Biochemist: The target is an ABM domain-containing protein: MSLTVMITYTGKEDHAKQFMEEMIEQGIVNKIRAQEGNERYEYYLPVEDQHSILLIDRWKNQSALDIHHQSDMMKQIAILRKKYQLSMKVETFATD

The starting antibody Fv, numbered sequentially along each chain, is: VH: QVQLQESGPGLVKPSQTLSLTCSFSGFSLSALGSISGWIRQPSGKGLEWLAHIIFGVGERYNPSLKSRLTISKDTSKNQVSLKITSVTAADTAVYFCAHLVNTNKETEYWGQGTLVTVSS VL: DIQMTQSTSSLSASVGDRVTITCRASQSIDFLLNWYQQKPGKAVKLLIYYTDKLVSGVPSRFSGSGSGTDYTLTISSLQQEDFATYFCQQLMSYPRTFGQGTKLEIK

Folding the sequences together gives this model.
């Protein structure tokens, strides 16, 4: 059962965009996309909210997502989220 | 095999613009999040990061050289170039290009460097 | 700018020795640190990224550790080909500053 995680990151000024740029620069996006079971990891810019970015993150099953959540990449992401002082809103959807 | 080769003028007079080109072989320059850039090393001294391009994101520059730096890419020629305006003797160094292949196994390739001397 | 200090500019050692090279940042860099090897006439080589991640093809005698402001590169049993200059680089902020280097010489 595939899982889609939608995360809205919000910050002051362009901090959310800077976070996204650093996720790309530090190679975290590419490493996540190479993880077993990752089906999608893409950022989107909301047209009407310049302080937010949307991440769509899809995994083939709960086991793959759980392995991702235990990875040392999650520590790197948490450090970057704190650096840019971002809040996040997480929504998870299951698809059969 | 991946190879990087710097090309530069060797000798440049003060106040002129220094132009450097890095040519890549064995791979294509367009992968998202890969990083191509320039580092220099004056004789007997440490390494100084100058600028780089993050593919899909943009350019970053060492602020200590203010607006004298311009980095650019030409993906059709598989090249990355650096210009430094208004050179002085302080710009005499070996100039290296480097490329980070941004996959799940990090690999960074450097050229062997090209000496540029700024002298009258 | 974050300054990177390698307190030892030159270190003498013999083949088989365990060698430790240190690097200190002027502020916390949160594991965003690379180690490089430079030999005359050869391309600079990335050894370790993100403090302790070994680049594919680099011998396992190389290891990295550290946190906050203090980081180390260790060579567990020095080989003849390991005599070189070693640089750290921080990737926490721009400019991406390097340490001044530690030259490892034959004793």
């Amino acid at each position: 059962m595939s899982l889609t995680v939608m995360i809205t990151y919000t910050g002051k000024e362009d901090h959310a965009k800077q976070f996204m740029e650093e996720m790309i620069e530090q190679g975290i996006v590419n490493k996540i996309r190479a993880q077993e079971g990752n089906e999608r990891y893409e950022y989107y810019l909301p047209v009407e909210d310049q302080h937010s970015i949307l991440l769509i993150d899809r995994w083939k099953n709960q086991s793959a997502l759980d392995i991702h959540h235990q990875s040392d990449m999650m520590k790197q992401i948490a450090i970057l989220r704190k650096k840019y002082q971002l809040s996040m809103k997480v929504e998870t959807f299951a698809t059969d | 095999q991946v190879q990087l080769q710097e090309s530069g003028p060797g000798l440049v007079k003060p106040s002129q613009t220094l132009s450097l080109t890095c040519s890549f072989s064995g791979f294509s320059l367009s992968a998202l999040g890969s990083i191509s850039g320039w580092i220099r090393q004056p004789s007997g001294k440490g390494l100084e990061w100058l600028a780089h391009i993050i593919f899909g994101v943009g350019e970053r520059y060492n602020p200590s050289l203010k607006s004298r730096l311009t980095i650019s890419k030409d993906t059709s020629k598989n090249q990355v170039s650096l210009k430094i305006t208004s050179v002085t003797a302080a710009d005499t160094a070996v100039y290296f290009c480097a490329h980070l292949v941004n996959t799940n196994k990090e690999t960074e390739y450097w050229g062997q460097g090209t000496l540029v001397t700024v002298s009258s | 700018d974050i300054q990177m200090t390698q307190s030892t500019s030159s270190l003498s050692a013999s083949v088989g020795d365990r060698v430790t090279i240190t690097c200190r940042a002027s502020q916390s860099i949160d594991f965003l640190l690379n180690w490089y090897q430079q030999k005359p006439g050869k391309a600079v080589k990335l050894l370790i990224y993100y403090t302790d991640k070994l680049v594919s093809g680099v011998p396992s005698r190389f290891s990295g550790s550290g946190s906050g402001t203090d980081y180390t590169l260790t060579i567990s049993s020095l080989q003849q080909e390991d005599f070189a200059t070693y640089f750290c680089q921080q990737l926490m902020s721009y400019p991406r500053t390097f340490g001044q280097g530690t030259k490892l010489e034959i004793k």

Structural biologist: All structures and binding effects here are computed and would need experimental confirmation.

Biochemist: Does the first trial, light-chain Y49W with R96Y, gain or lose affinity?

Structural biologist: It is predicted to lose a great deal. Light-chain Tyr49 only grazes target Lys31, but light-chain Arg96 forms a salt bridge with target Glu25. Removing that charge may be the problem, though the variant cannot be placed reliably. The start remains the working design.

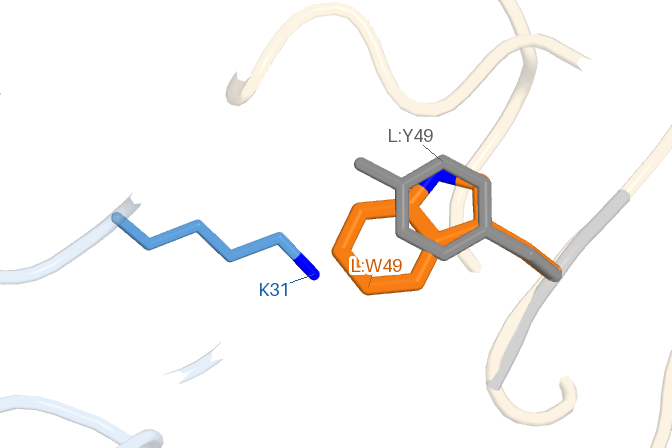
Light-chain Y49W is overlaid on the earlier pose near target Lys31, with the old side chain gray, the new one orange and the target blue. Only one of the repeated predictions is pictured each time, with dashes for its possible hydrogen bonds; the discussion ignores those that don't recur across predictions.

Biochemist: Does light-chain Y94R help or harm binding?

Structural biologist: It harms predicted binding. Tyrosine's hydrogen bond to target Glu25 becomes salt bridges with Glu21 and Glu25. But the pose shifts, and despite new packing elsewhere, heavy-chain Leu32 loses target Ile24 and Asn30, which may outweigh the charge pairing.

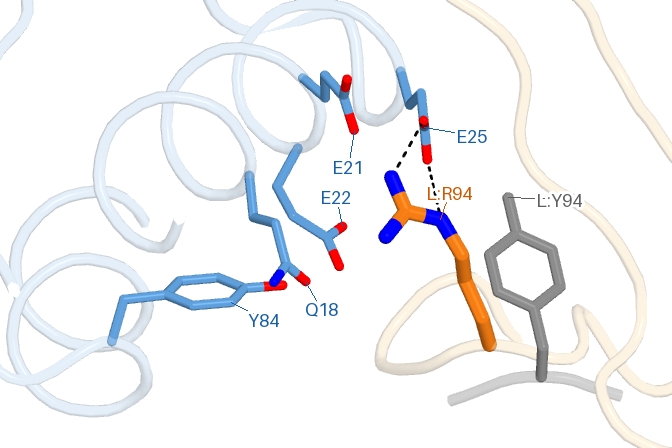
Light-chain Y94R is shown with target Gln18, Glu21, Glu22, Glu25 and Tyr84.

Biochemist: Is heavy-chain F55W with N102Q a downgrade?

Structural biologist: No, it is predicted to be a lateral move, and is not kept. Neither ring at 55 steadily touches the target. At 102, glutamine hydrogen-bonds to the backbone of target Glu25 and Gly27 instead of Ile24. Elsewhere, packing on target Lys31 and a salt bridge to Asp72 disappear.

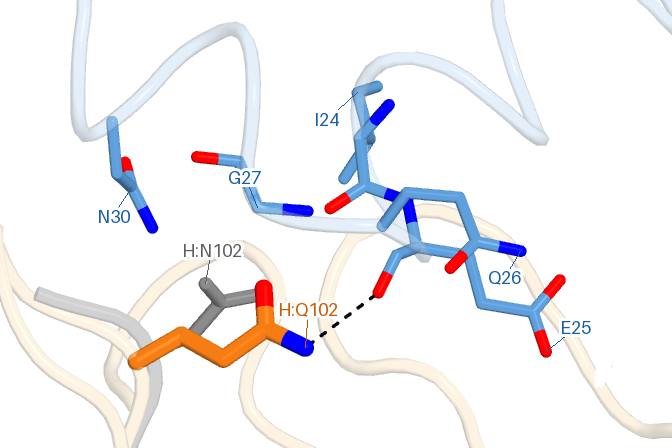
Heavy-chain N102Q is shown with target Ile24 through Gly27 and Asn30.

Biochemist: Is heavy-chain I35L likely to strengthen binding?

Structural biologist: No, it is expected to weaken it. Both isomers pack against target Glu25, but the pose moves. New contacts form, while heavy-chain His52 loses its hydrogen bond to that glutamate and heavy-chain Leu32 again disengages. Isoleucine's branching may suit the original fit.

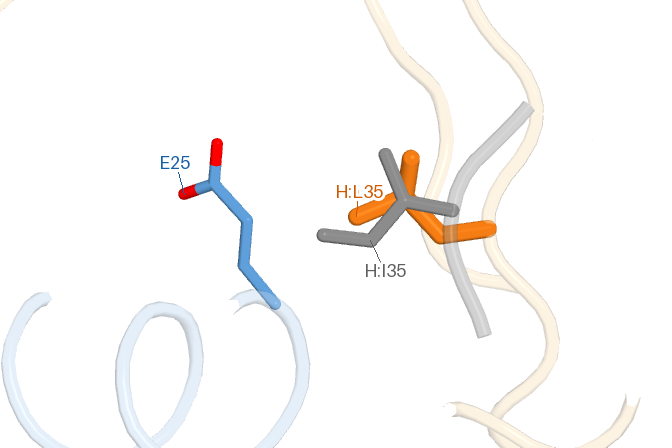
Heavy-chain I35L is shown at target Glu25, with the old binder overlaid on the new pose.

Biochemist: Would heavy-chain I35K and N104R with light-chain F31Y make a stronger or weaker candidate?

Structural biologist: Weaker, by prediction. The lysine pairs with target Glu25, but heavy-chain His52 loses its bond there, suggesting competition for the carboxylate. The arginine only brushes target Ala34, where asparagine packs, and either light-chain ring rests on target Ile79.

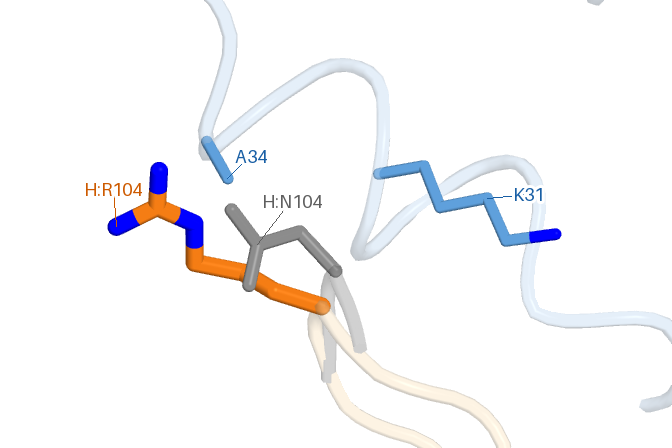
Heavy-chain N104R is shown with target Lys31 and Ala34.

Biochemist: Does light-chain M92Y gain or lose affinity?

Structural biologist: It gains predicted affinity and enters the working design. Both residues pack against target Lys83 and make a backbone hydrogen bond to it. The contacts alone don't explain the gain, though a flat ring may cover lysine's hydrocarbon stem better.

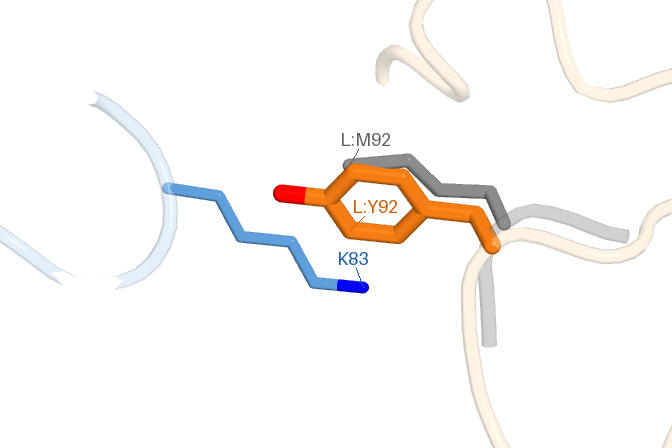
Light-chain M92Y is shown with target Lys83.

Biochemist: Tell me plainly whether heavy-chain R60K with light-chain Y92R helps or harms.

Structural biologist: It harms modelled binding badly. The shorter lysine fails to keep arginine's salt bridge to target Glu21. Light-chain Arg92 retains tyrosine's contacts but puts a positive charge beside target Lys83. Either could contribute.

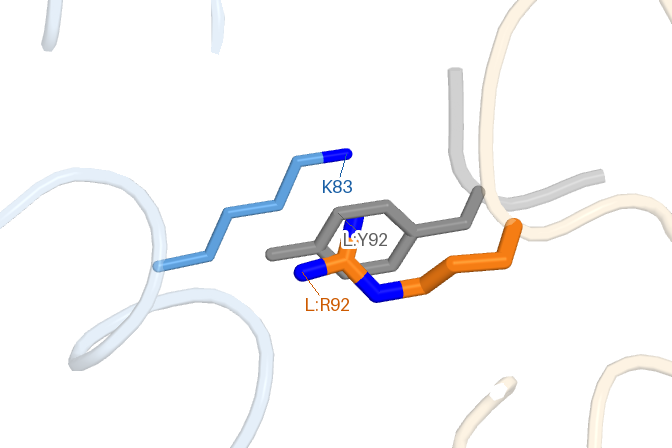
Light-chain Y92R is shown with target Lys83.

Biochemist: Should heavy-chain L32F with light-chain L91N and Y92F count as a downgrade?

Structural biologist: No, it is a predicted upgrade, and all three carry forward. Heavy-chain Phe32 keeps the contacts with target Ile24 and Asn30 while offering a larger nonpolar surface. Light-chain Asn91 adds a side-chain hydrogen bond to target Gln26, and light-chain Phe92 stays against target Lys83. No single change can take the credit.

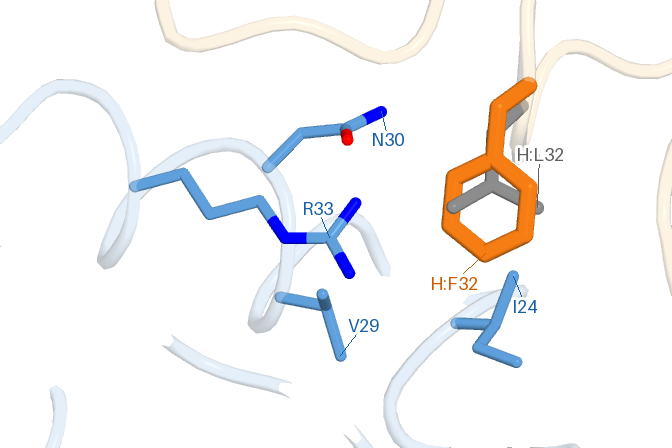
Heavy-chain L32F is shown with target Ile24, Val29, Asn30 and Arg33.

Biochemist: Is heavy-chain N102H with light-chain F92Q likely to strengthen binding?

Structural biologist: Yes, that is the prediction, and both join the working design. Histidine keeps asparagine's bond to the backbone of target Glu25, trading those to Ile24 and Asn30 for packing across Gln26, Gly27 and Asn30. That may offset lost packing on target Lys31 and Ala34. Light-chain Gln92 preserves the contacts with target Lys83 and could also contribute.

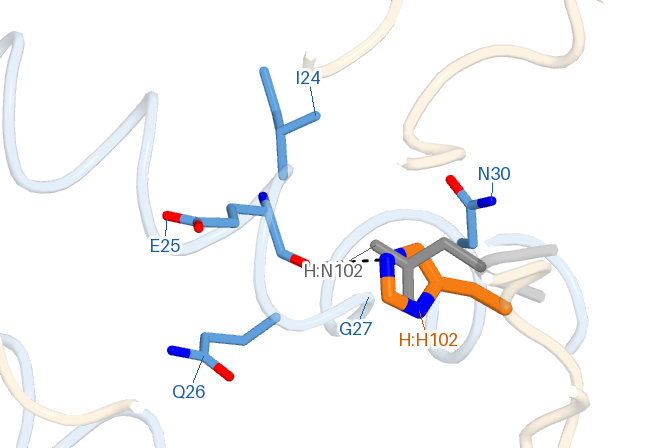
Heavy-chain N102H is shown with target Ile24 through Gly27 and Asn30.

Biochemist: Would heavy-chain F32L and T103Q with light-chain N91K be stronger or weaker?

Structural biologist: Weaker, in the model. Leucine retains the contacts with target Ile24 and Asn30, glutamine still only skims Lys31, and lysine keeps the backbone bond to Gln26. However, heavy-chain Glu106 loses its salt bridge to target Lys31, a possible cause.

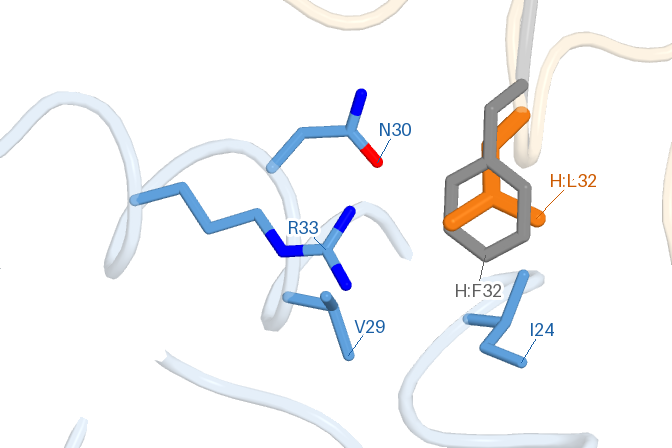
Heavy-chain F32L is shown with target Ile24, Val29, Asn30 and Arg33.

Biochemist: Does light-chain N91T gain or lose affinity?

Structural biologist: Neither, as computed, so asparagine stays. In the working design it now makes just the backbone hydrogen bond to target Gln26, which threonine also supplies.

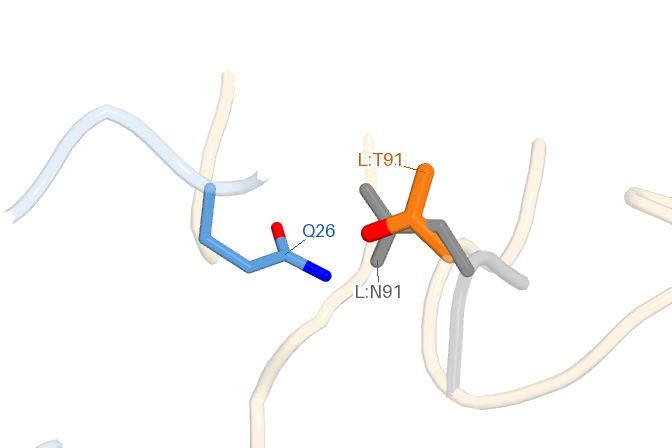
Light-chain N91T is shown with target Gln26.

Biochemist: Do heavy-chain H102N, T103G and E106G together help or harm?

Structural biologist: They harm predicted binding. Histidine's contacts across target Glu25 to Gly27 go, leaving a backbone bond to Asn30, and the salt bridge from heavy-chain Glu106 to target Lys31 vanishes. Position 103 remains marginal, though the glycines might also loosen the loop.

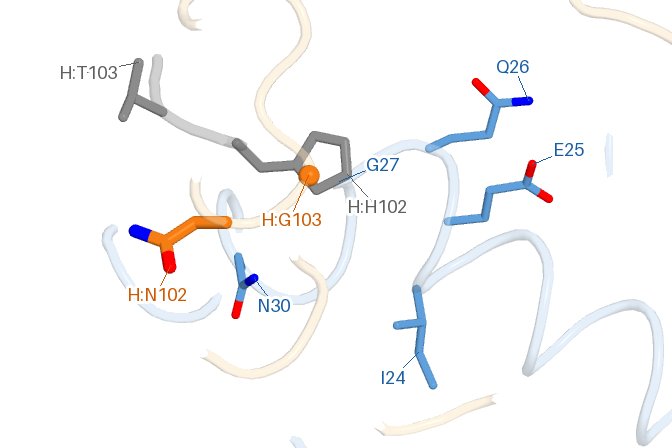
Heavy-chain H102N and T103G are shown with target Ile24 through Gly27 and Asn30.

Biochemist: Is heavy-chain G33N with R60Q a downgrade?

Structural biologist: Yes, a large predicted one. Where glycine hardly reaches target Ile24, asparagine packs against and hydrogen-bonds to Asn30, whose backbone bond switches from heavy-chain Phe32 to His102. Neutral glutamine loses the salt bridge to target Glu21. Both trials replacing heavy-chain Arg60 fare very poorly, suggesting that bridge matters, though neither isolates it.

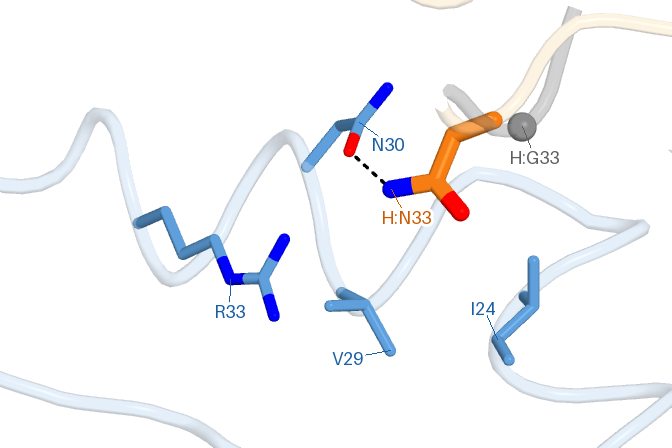
Heavy-chain G33N is shown with target Ile24, Val29, Asn30 and Arg33.

Biochemist: Is heavy-chain H102N with light-chain D30G and N91Y likely to strengthen binding?

Structural biologist: No, it is expected to weaken it sharply. Heavy-chain Asn102 still holds target Glu25 and Gly27 but packs less broadly than histidine. Glycine largely gives up aspartate's packing on target Ile79, and the bulky tyrosine lies against target Gln26 without the backbone bond. These losses may add up.

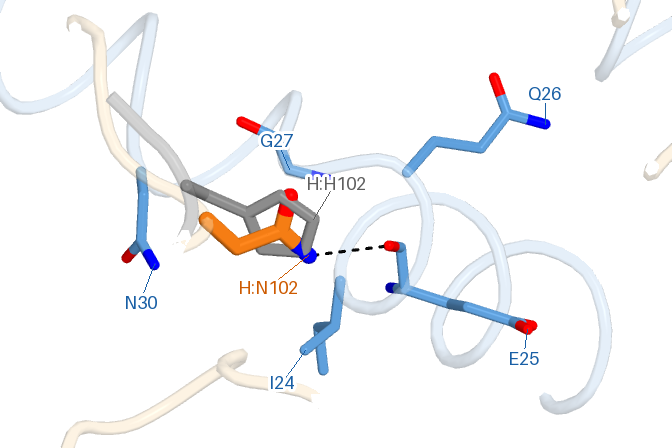
Heavy-chain H102N is shown with target Ile24 through Gly27 and Asn30.

Biochemist: Would heavy-chain T103G alone be stronger or weaker?

Structural biologist: It is predicted to be equivalent, so threonine stays. Either residue only grazes target Lys31. The earlier setback involving T103G therefore probably owes more to the accompanying H102N or E106G.

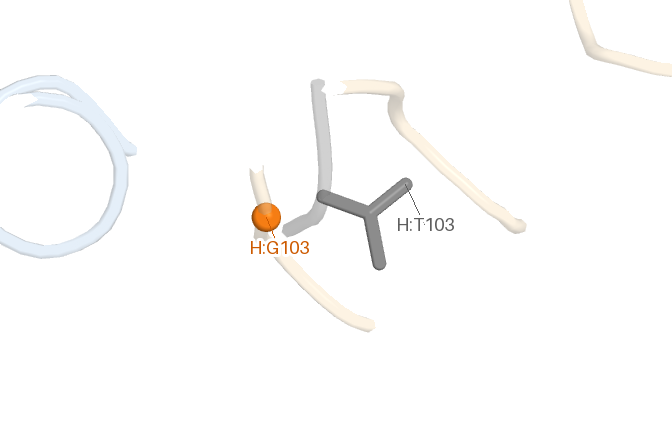
Heavy-chain T103G is shown with no target residue close enough to draw.

Biochemist: Which design comes out best overall?

Structural biologist: The one carrying heavy-chain L32F and N102H with light-chain L91N and M92Q. It is predicted to bind far better than the start, with a confidently modelled interface: VH: QVQLQESGPGLVKPSQTLSLTCSFSGFSLSAFGSISGWIRQPSGKGLEWLAHIIFGVGERYNPSLKSRLTISKDTSKNQVSLKITSVTAADTAVYFCAHLVHTNKETEYWGQGTLVTVSS VL: DIQMTQSTSSLSASVGDRVTITCRASQSIDFLLNWYQQKPGKAVKLLIYYTDKLVSGVPSRFSGSGSGTDYTLTISSLQQEDFATYFCQQNQSYPRTFGQGTKLEIK

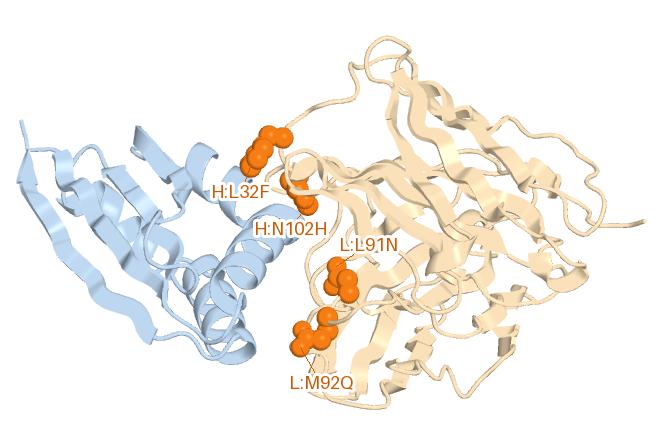
The final complex shows the target in pale blue, the binder in pale orange and the changed side chains as orange spheres.

Biochemist: What does this target want from a binder?

Structural biologist: The predictions favor precisely placed opposite charges: heavy-chain Arg60 at target Glu21, light-chain Arg96 at target Glu25, and heavy-chain Glu106 at target Lys31. Around target Glu25, they favor keeping branched heavy-chain Ile35 and the hydrogen bonds from heavy-chain His52 and light-chain Tyr94.

The best combination also has rings for packing, heavy-chain Phe32 on target Ile24 and heavy-chain His102 across target Gln26, Gly27 and Asn30, though neither is tested alone. Light-chain 91 suits a small polar residue that keeps the backbone bond to target Gln26, and light-chain 92 a neutral aromatic or amide against target Lys83.

The predictions argue against adding positive charge beside that lysine, trimming contacting side chains to glycine, or adding salt bridges to target Glu25 at the expense of existing contacts.